Interviewer: A phenylalanine on a helix sits at the centre of this site. The target is a PTS EIIA type-4 domain-containing protein from Thermoanaerobacteraceae, with this sequence: MKVIIVTHGPLARAFVESAKLILGDTVDSYVDIIDFYPYDSMETIKEKIRFQIELLDKRENNVIVLTDLKGGTPFNAAVSLLQDYKFYLIAGINLPMLLEILLTSSEELDSKIIQKIVEIARENITVMYLG

The starting minibinder has 94 residues: MLSAEEQAERMRKAVEERSPRPGEEVIREFAERPGISAEEFFEGLRVLAEEYDPIDNSPLFYIMNPLRKMNGEKYREGLRVIREVREEKRRRRR

Backbone model:
Amino acid sequence: MKVIIVTHGPLARAFVESAKLILGDTVDSYVDIIDFYPYDSMETIKEKIRFQIELLDKRENNVIVLTDLKGGTPFNAAVSLLQDYKFYLIAGINLPMLLEILLTSSEELDSKIIQKIVEIARENITVMYLG
Amino acid sequence: MLSAEEQAERMRKAVEERSPRPGEEVIREFAERPGISAEEFFEGLRVLAEEYDPIDNSPLFYIMNPLRKMNGEKYREGLRVIREVREEKRRRRR
Repeated sequence: MKVIIVTHGPLARAFVESAKLILGDTVDSYVDIIDFYPYDSMETIKEKIRFQIELLDKRENNVIVLTDLKGGTPFNAAVSLLQDYKFYLIAGINLPMLLEILLTSSEELDSKIIQKIVEIARENITVMYLG
Repeated sequence: MLSAEEQAERMRKAVEERSPRPGEEVIREFAERPGISAEEFFEGLRVLAEEYDPIDNSPLFYIMNPLRKMNGEKYREGLRVIREVREEKRRRRR
């Protein structure tokens, strides 16, 4: 299993560093990051994602691409690659989503598990107030 | 109160105000240097894969991506070299 986190600026690295505080340094074995800055084009981001997928050993069986903003450049670049490469694409990363992915066995990963992970991520967005 | 789109716009704006990543142009110039032998290229690539950030492949991307269309054989061999270095590093951490 390989997780590729593609975000505006330094956000992807911050997610990895936070995940390592909870899960330890083995997170580095499962995650790659791509930062999007204004000097990058959509084509450059697309090529960076492609490079990461092609860098994987052919024995790697599951790729998950995580983006920050639905409809942002990282997201659109990843969408354009779905015709050529097989991977799961999730927009709207938060820390619970990332942790749940990293705790999932690569052998168990399928579309049903991905949908459950997204549900968990959404359930961790809540509001509390006294009123 | 900010909508999701307004929060996204604020984040994007903050990112755009930051400096570009250091060193990318220098790495790109290394990859385009004329006269480099295949042996020198792969040794340099091995050093970069060993020394650079294990999760940020931008330096390796800028070196390798021009080869993808210009020299597919060298591209595939470079991928193999990077994978070998990473596997070796992973074994040392266990």

How do they meet?

Designer: That phenylalanine, target F51, is surrounded by binder L60, F61 and M64 from helix 4, and Y75 and L79 from helix 5. A binder loop carrying I55 lies against a target strand. Every structure and binding effect here is computed, and none is measured.

Interviewer: Each candidate is compared with the reference, the best design so far. Is binding stronger or weaker with the binder swaps F61H+I82E?

Designer: Much weaker, by prediction. Histidine keeps most of F61's contacts but loses target T44. In helix 5, E82 puts a charge against target F51 and L55. Burying that charge may be costly, though the two effects can't be separated.

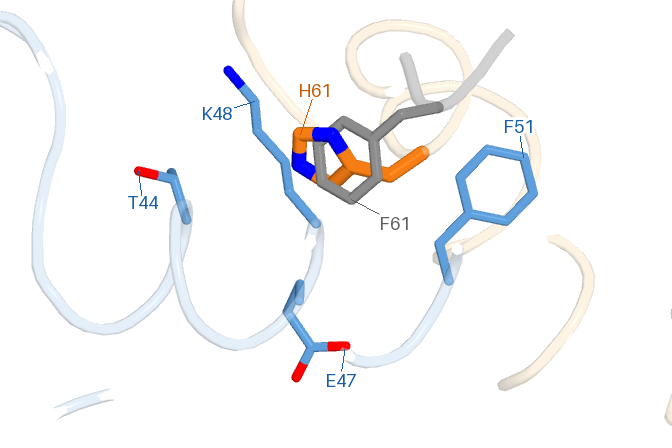
F61H, with the old side chain gray, the new one orange, and target T44, E47, K48 and F51 blue. Throughout, dashed lines are the polar contacts of just the one model drawn; the text goes by what most predictions agree on, which may be fewer bonds.

Interviewer: Can R12S+L79D be regarded as beneficial?

Designer: No, it is predicted to be very detrimental. S12, in helix 1, only grazes target P38. Binder L79 rests against target F51, E54 and L55, whereas aspartate loses F51 and hardly reaches the others, probably leaving a hydrophobic patch uncovered.

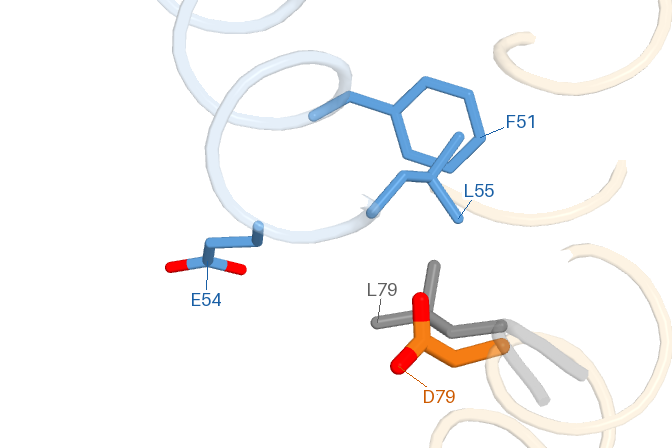
L79D beside target F51, E54 and L55.

Interviewer: True or false: V15H+R21D would outperform the reference.

Designer: False, the two are predicted to tie. Position 15, in helix 1, has no lasting target contact either way, and position 21, in helix 2, gives up only a glancing touch on target Y39.

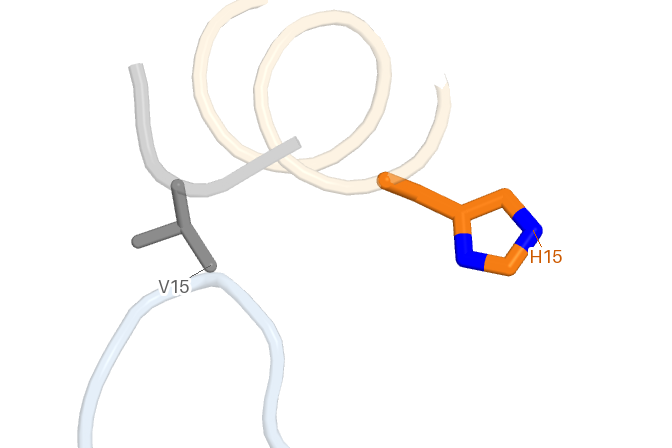
V15H, with the old binder laid onto the new pose and no target residue near enough to draw.

Interviewer: Stronger or weaker with E16D+D53N+I55F+I82V?

Designer: Predicted binding is weaker. Neutral N53 loses the loop's salt bridge to target R13. F55 keeps the backbone hydrogen bond to target I33 but loses V31, perhaps because a ring fits less well. V82 still meets target L55, and D16 makes no steady contact.

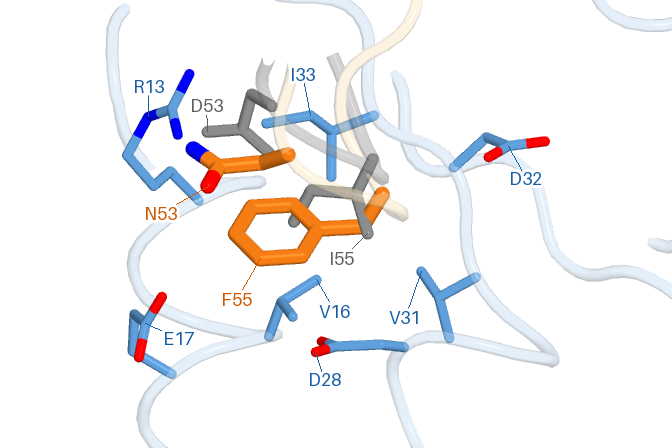
I55F and D53N near target R13, V16, D28, V31 and I33.

Interviewer: Does D53E+Y75M help engage the target?

Designer: No, it is predicted to do great harm. The candidate can't be placed reliably, so its contacts are unknown. Methionine lacks the hydroxyl that Y75 offers target E54, and the longer glutamate might misalign the bridge to target R13.

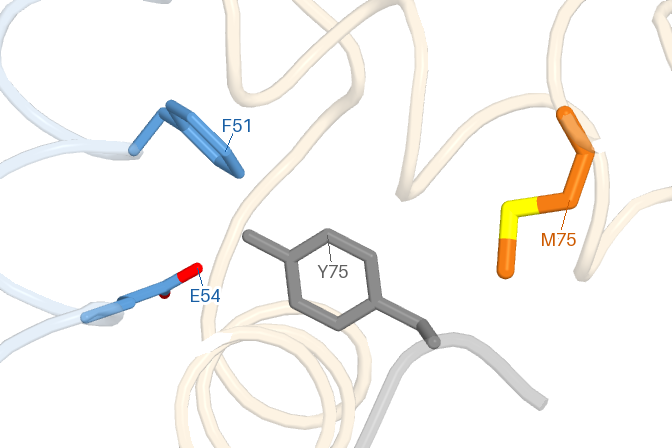
Y75M laid onto the earlier design's pose, beside target F51 and E54.

Interviewer: True or false: M11I+E24V+D56F+L60F would beat the reference.

Designer: False, it is expected to fall far short. Positions 11 and 24 lie off the interface. F56 still meets target I33 and F60 still meets target F51, while binder I55 loses target R13. Crowding is possible, but the contacts don't explain so large a drop.

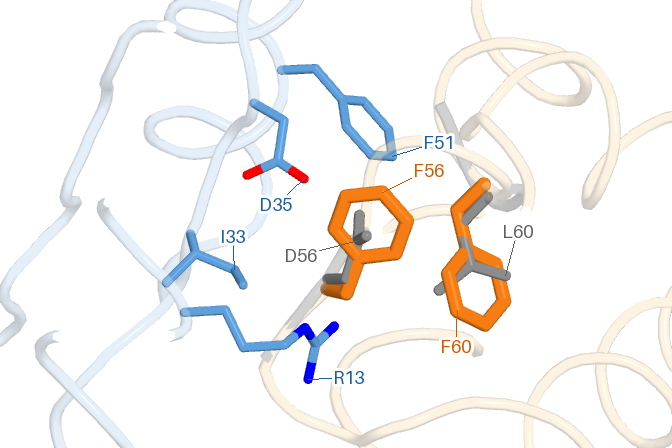
D56F and L60F with target R13, I33, D35 and F51.

Interviewer: Which word fits R86K+R90L, stronger or weaker?

Designer: Stronger, in the prediction, so this becomes the reference. Both helix 5 arginines only skim the target. K86 forms a salt bridge with target D32, despite target K2 nearby, and L90 lies against target D28. Either swap, or both, may steady this end of the helix.

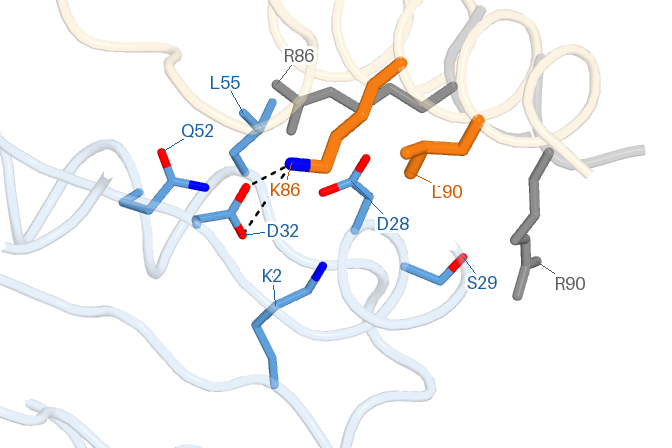
R86K and R90L near target K2, D28, S29 and D32.

Interviewer: Is R18F+D56G+Y75W+L79Y beneficial?

Designer: No, modelled binding suffers badly. F18 loses the loop arginine's hydrogen bond to target Y39, W75 loses the one to target E54, and G56 has no side chain to lay on target I33. Y79 keeps leucine's partners, so the combined losses elsewhere are a plausible cause.

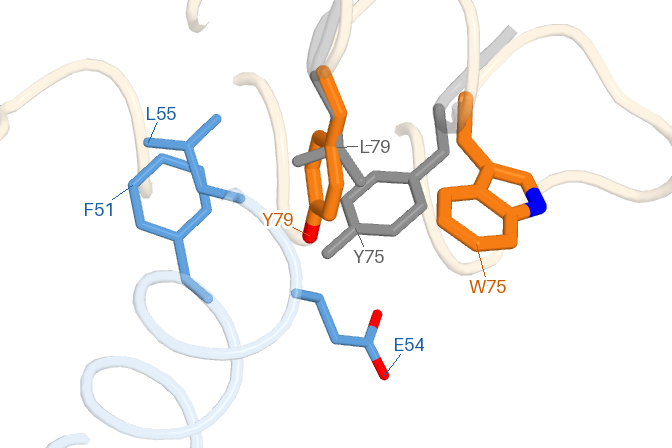
L79Y and Y75W beside target F51, E54 and L55.

Interviewer: True or false: I55E+F61L+R68Y+I82F would outperform the reference.

Designer: False, it is predicted to underperform severely, with no dependable placement. I55E brings a charge to a spot lined by target V16, V31, I33 and acidic D28. R68Y, in helix 4, removes the charge paired with target E47. Either could hurt, as could reshaping the packing at positions 61 and 82.

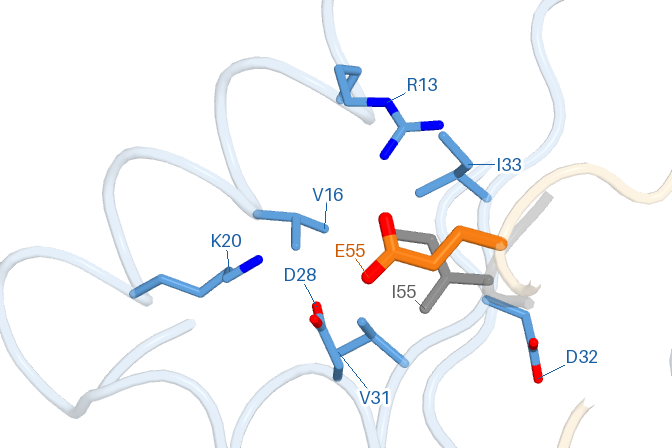
I55E laid onto the earlier design's pose, among target V16, D28, V31 and I33.

Interviewer: Stronger or weaker with P20L+P34G?

Designer: Stronger, as computed, and both swaps carry forward. Neither position, in helix 2 and a loop respectively, holds a target contact before or after. Replacing prolines may let the backbone settle differently, but the contacts offer no clear explanation.

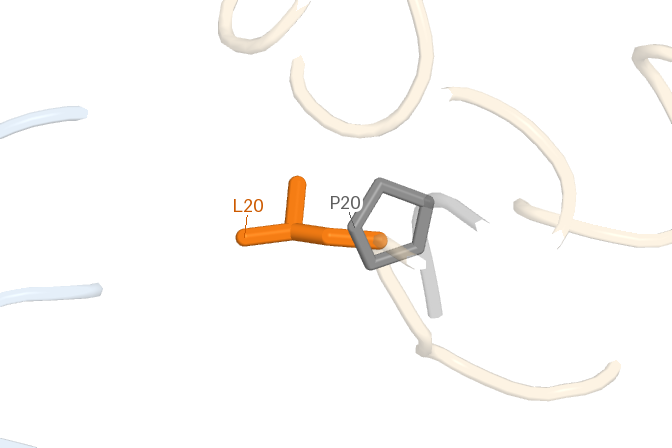
P20L, with no target residue close enough to draw.

Interviewer: Can G35R+N57L be called beneficial?

Designer: No, it is predicted to be inconsequential. Loop position 35 stays off the target. In helix 4, leucine meets target L55 as asparagine does. Target K48 gains a contact with binder S58 and loses those with binder Y62, possibly an even trade.

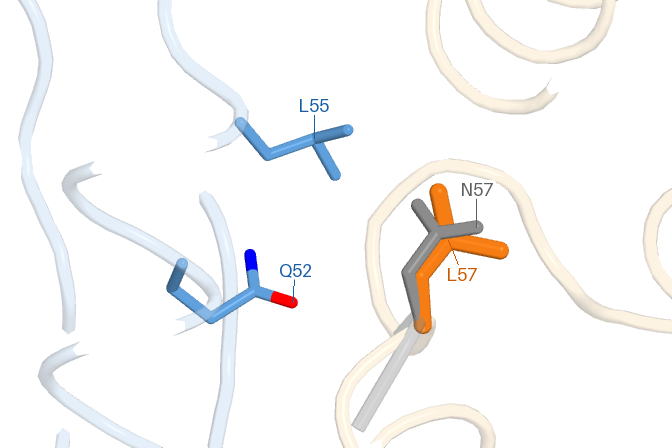
N57L beside target Q52 and L55.

Interviewer: True or false: P22L+D56E+N57L+N65A would beat the reference.

Designer: True, it is predicted to bind better and becomes the new reference. The longer E56 reaches target R13 for a salt bridge while staying on target I33. L57 remains against target L55, and binder S58 gains a backbone hydrogen bond to target Q52. L22 and A65 make no steady contact. The new bridge is a plausible contributor, but no candidate isolates it.

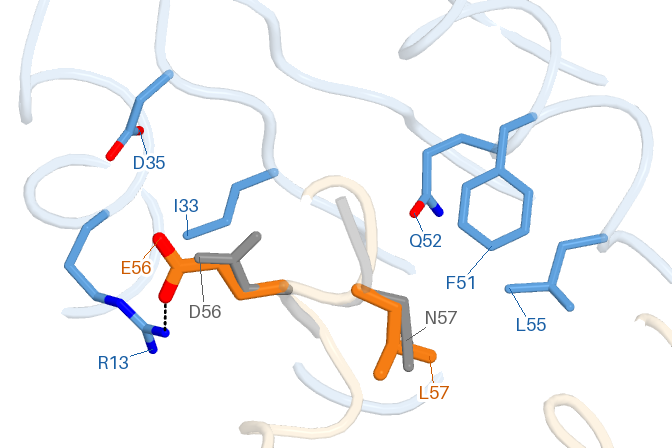
D56E and N57L with target R13, I33, D35, Q52 and L55.

Interviewer: Is binding stronger or weaker with F61A+R80E?

Designer: Neither, the predictions are about equal. Alanine keeps target K48 and F51 but loses T44 and E47, and position 80 stays off the interface. Small gains, such as binder A65 against target E47, may compensate. The ring appears dispensable here, which casts more suspicion on I82E in the earlier pairing with F61H.

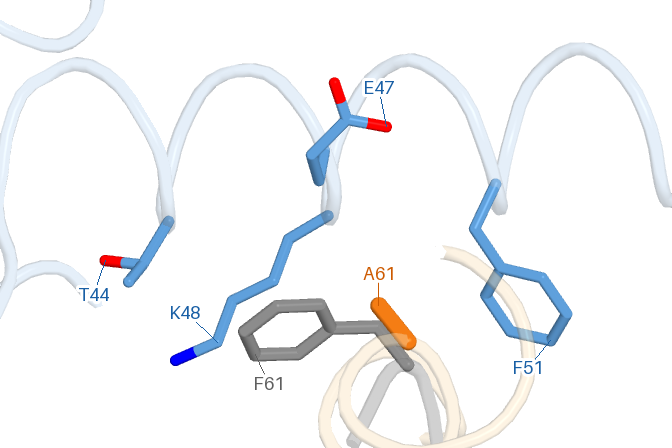
F61A beside target T44, E47, K48 and F51.

Interviewer: Does D53L+L57F+L60F+L79N benefit binding?

Designer: No, it is computed to be highly detrimental. L53 can't form the salt bridge to target R13, and F57 only brushes the target. F60 stays on target F51, but N79 leaves that ring. Its new hydrogen bond to the backbone of target E54 apparently can't offset the losses.

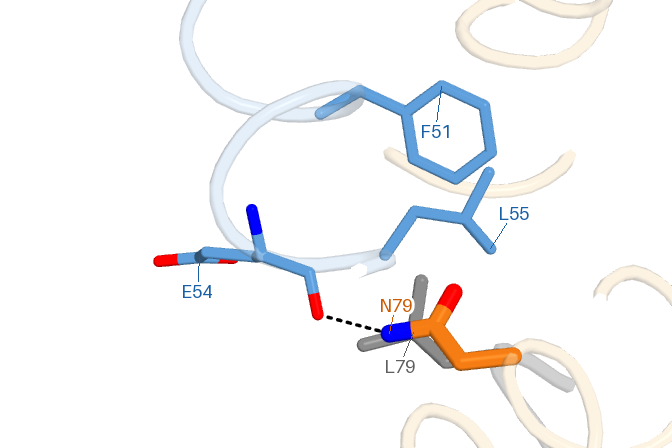
L79N with target F51, E54 and L55.

Interviewer: True or false: R10M+R94Q would outperform the reference.

Designer: False, a tie is expected. Position 10, in helix 1, has no steady contact. At the binder's tail, Q94 turns a faint touch on target S29 into a hydrogen bond, probably too exposed to add much.

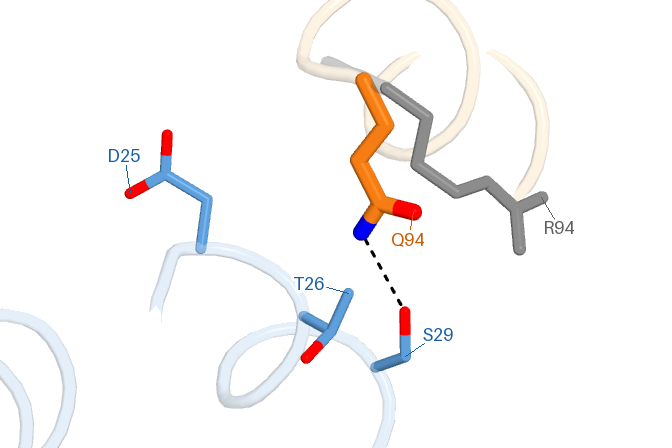
R94Q near target D25, T26 and S29.

Interviewer: Stronger or weaker with L57H+L60Q+L79Q+R93M?

Designer: Far weaker, by prediction, and no trustworthy complex emerges. Three leucines covering target F51 and L55 become polar, while M93 can't keep arginine's salt bridge to target D28. Lost hydrophobic cover is a likely explanation.

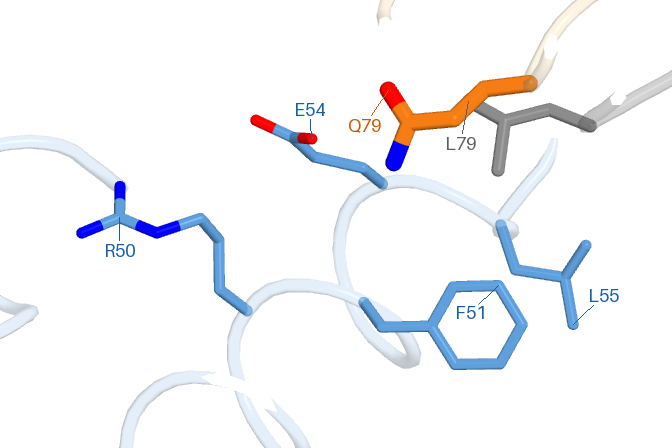
L79Q laid onto the earlier design's pose, beside target R50, F51, E54 and L55.

Interviewer: Is E56K+F61M+L79I+R93Q beneficial?

Designer: No, it makes little predicted difference. M61 and I79 stay hydrophobic and keep the same partners. K56 trades the bridge to target R13 for one to target D35, removing a like-charge pairing, while Q93 loses the bridge to target D28. These changes may balance.

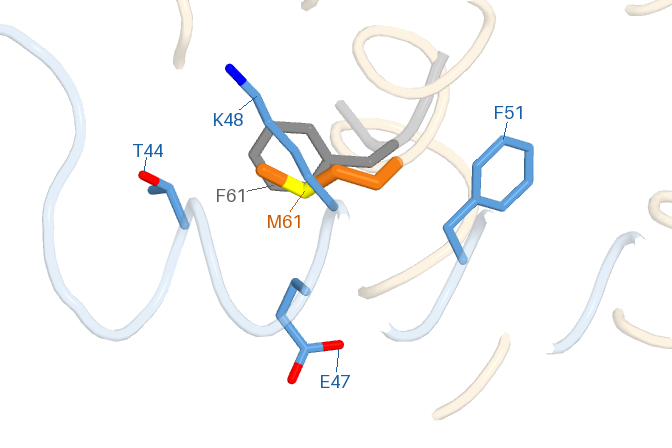
F61M beside target T44, E47, K48 and F51.

Interviewer: Which design comes out best overall?

Designer: The one carrying P20L+P22L+P34G+D56E+N57L+N65A+R86K+R90L. It has a confidently modelled interface and is predicted to bind far better than the start: MLSAEEQAERMRKAVEERSLRLGEEVIREFAERGGISAEEFFEGLRVLAEEYDPIELSPLFYIMAPLRKMNGEKYREGLRVIREVKEEKLRRRR

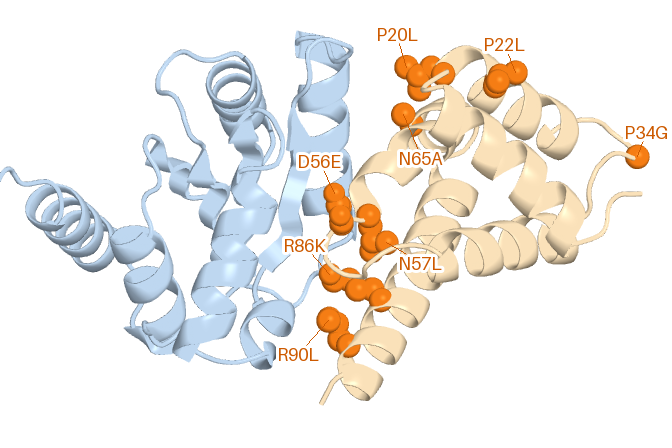
The whole final complex, target pale blue and binder pale orange, with side chains that differ from the start as orange spheres.

Interviewer: What does this target want from a binder?

Designer: The predictions favor hydrophobic cover over target F51 and L55, from binder L57, L60, M64, I82 and either leucine or isoleucine at 79. Binder Y75 adds a hydrogen bond to target E54. In the binder's loop, they favor I55 against target V16, V31 and I33, with D53 paired to target R13. Around the rim, the best design pairs E56 with target R13 and K86 with target D32, and rests L90 on target D28.

Binder position 61 seems to tolerate alanine or methionine, and 56 can take lysine. The predictions argue against polar side chains at 55, 60, 79 or 82, aromatic rings at those same positions, and replacing D53 or Y75. Because the swaps all come in groups, each preference remains an inference.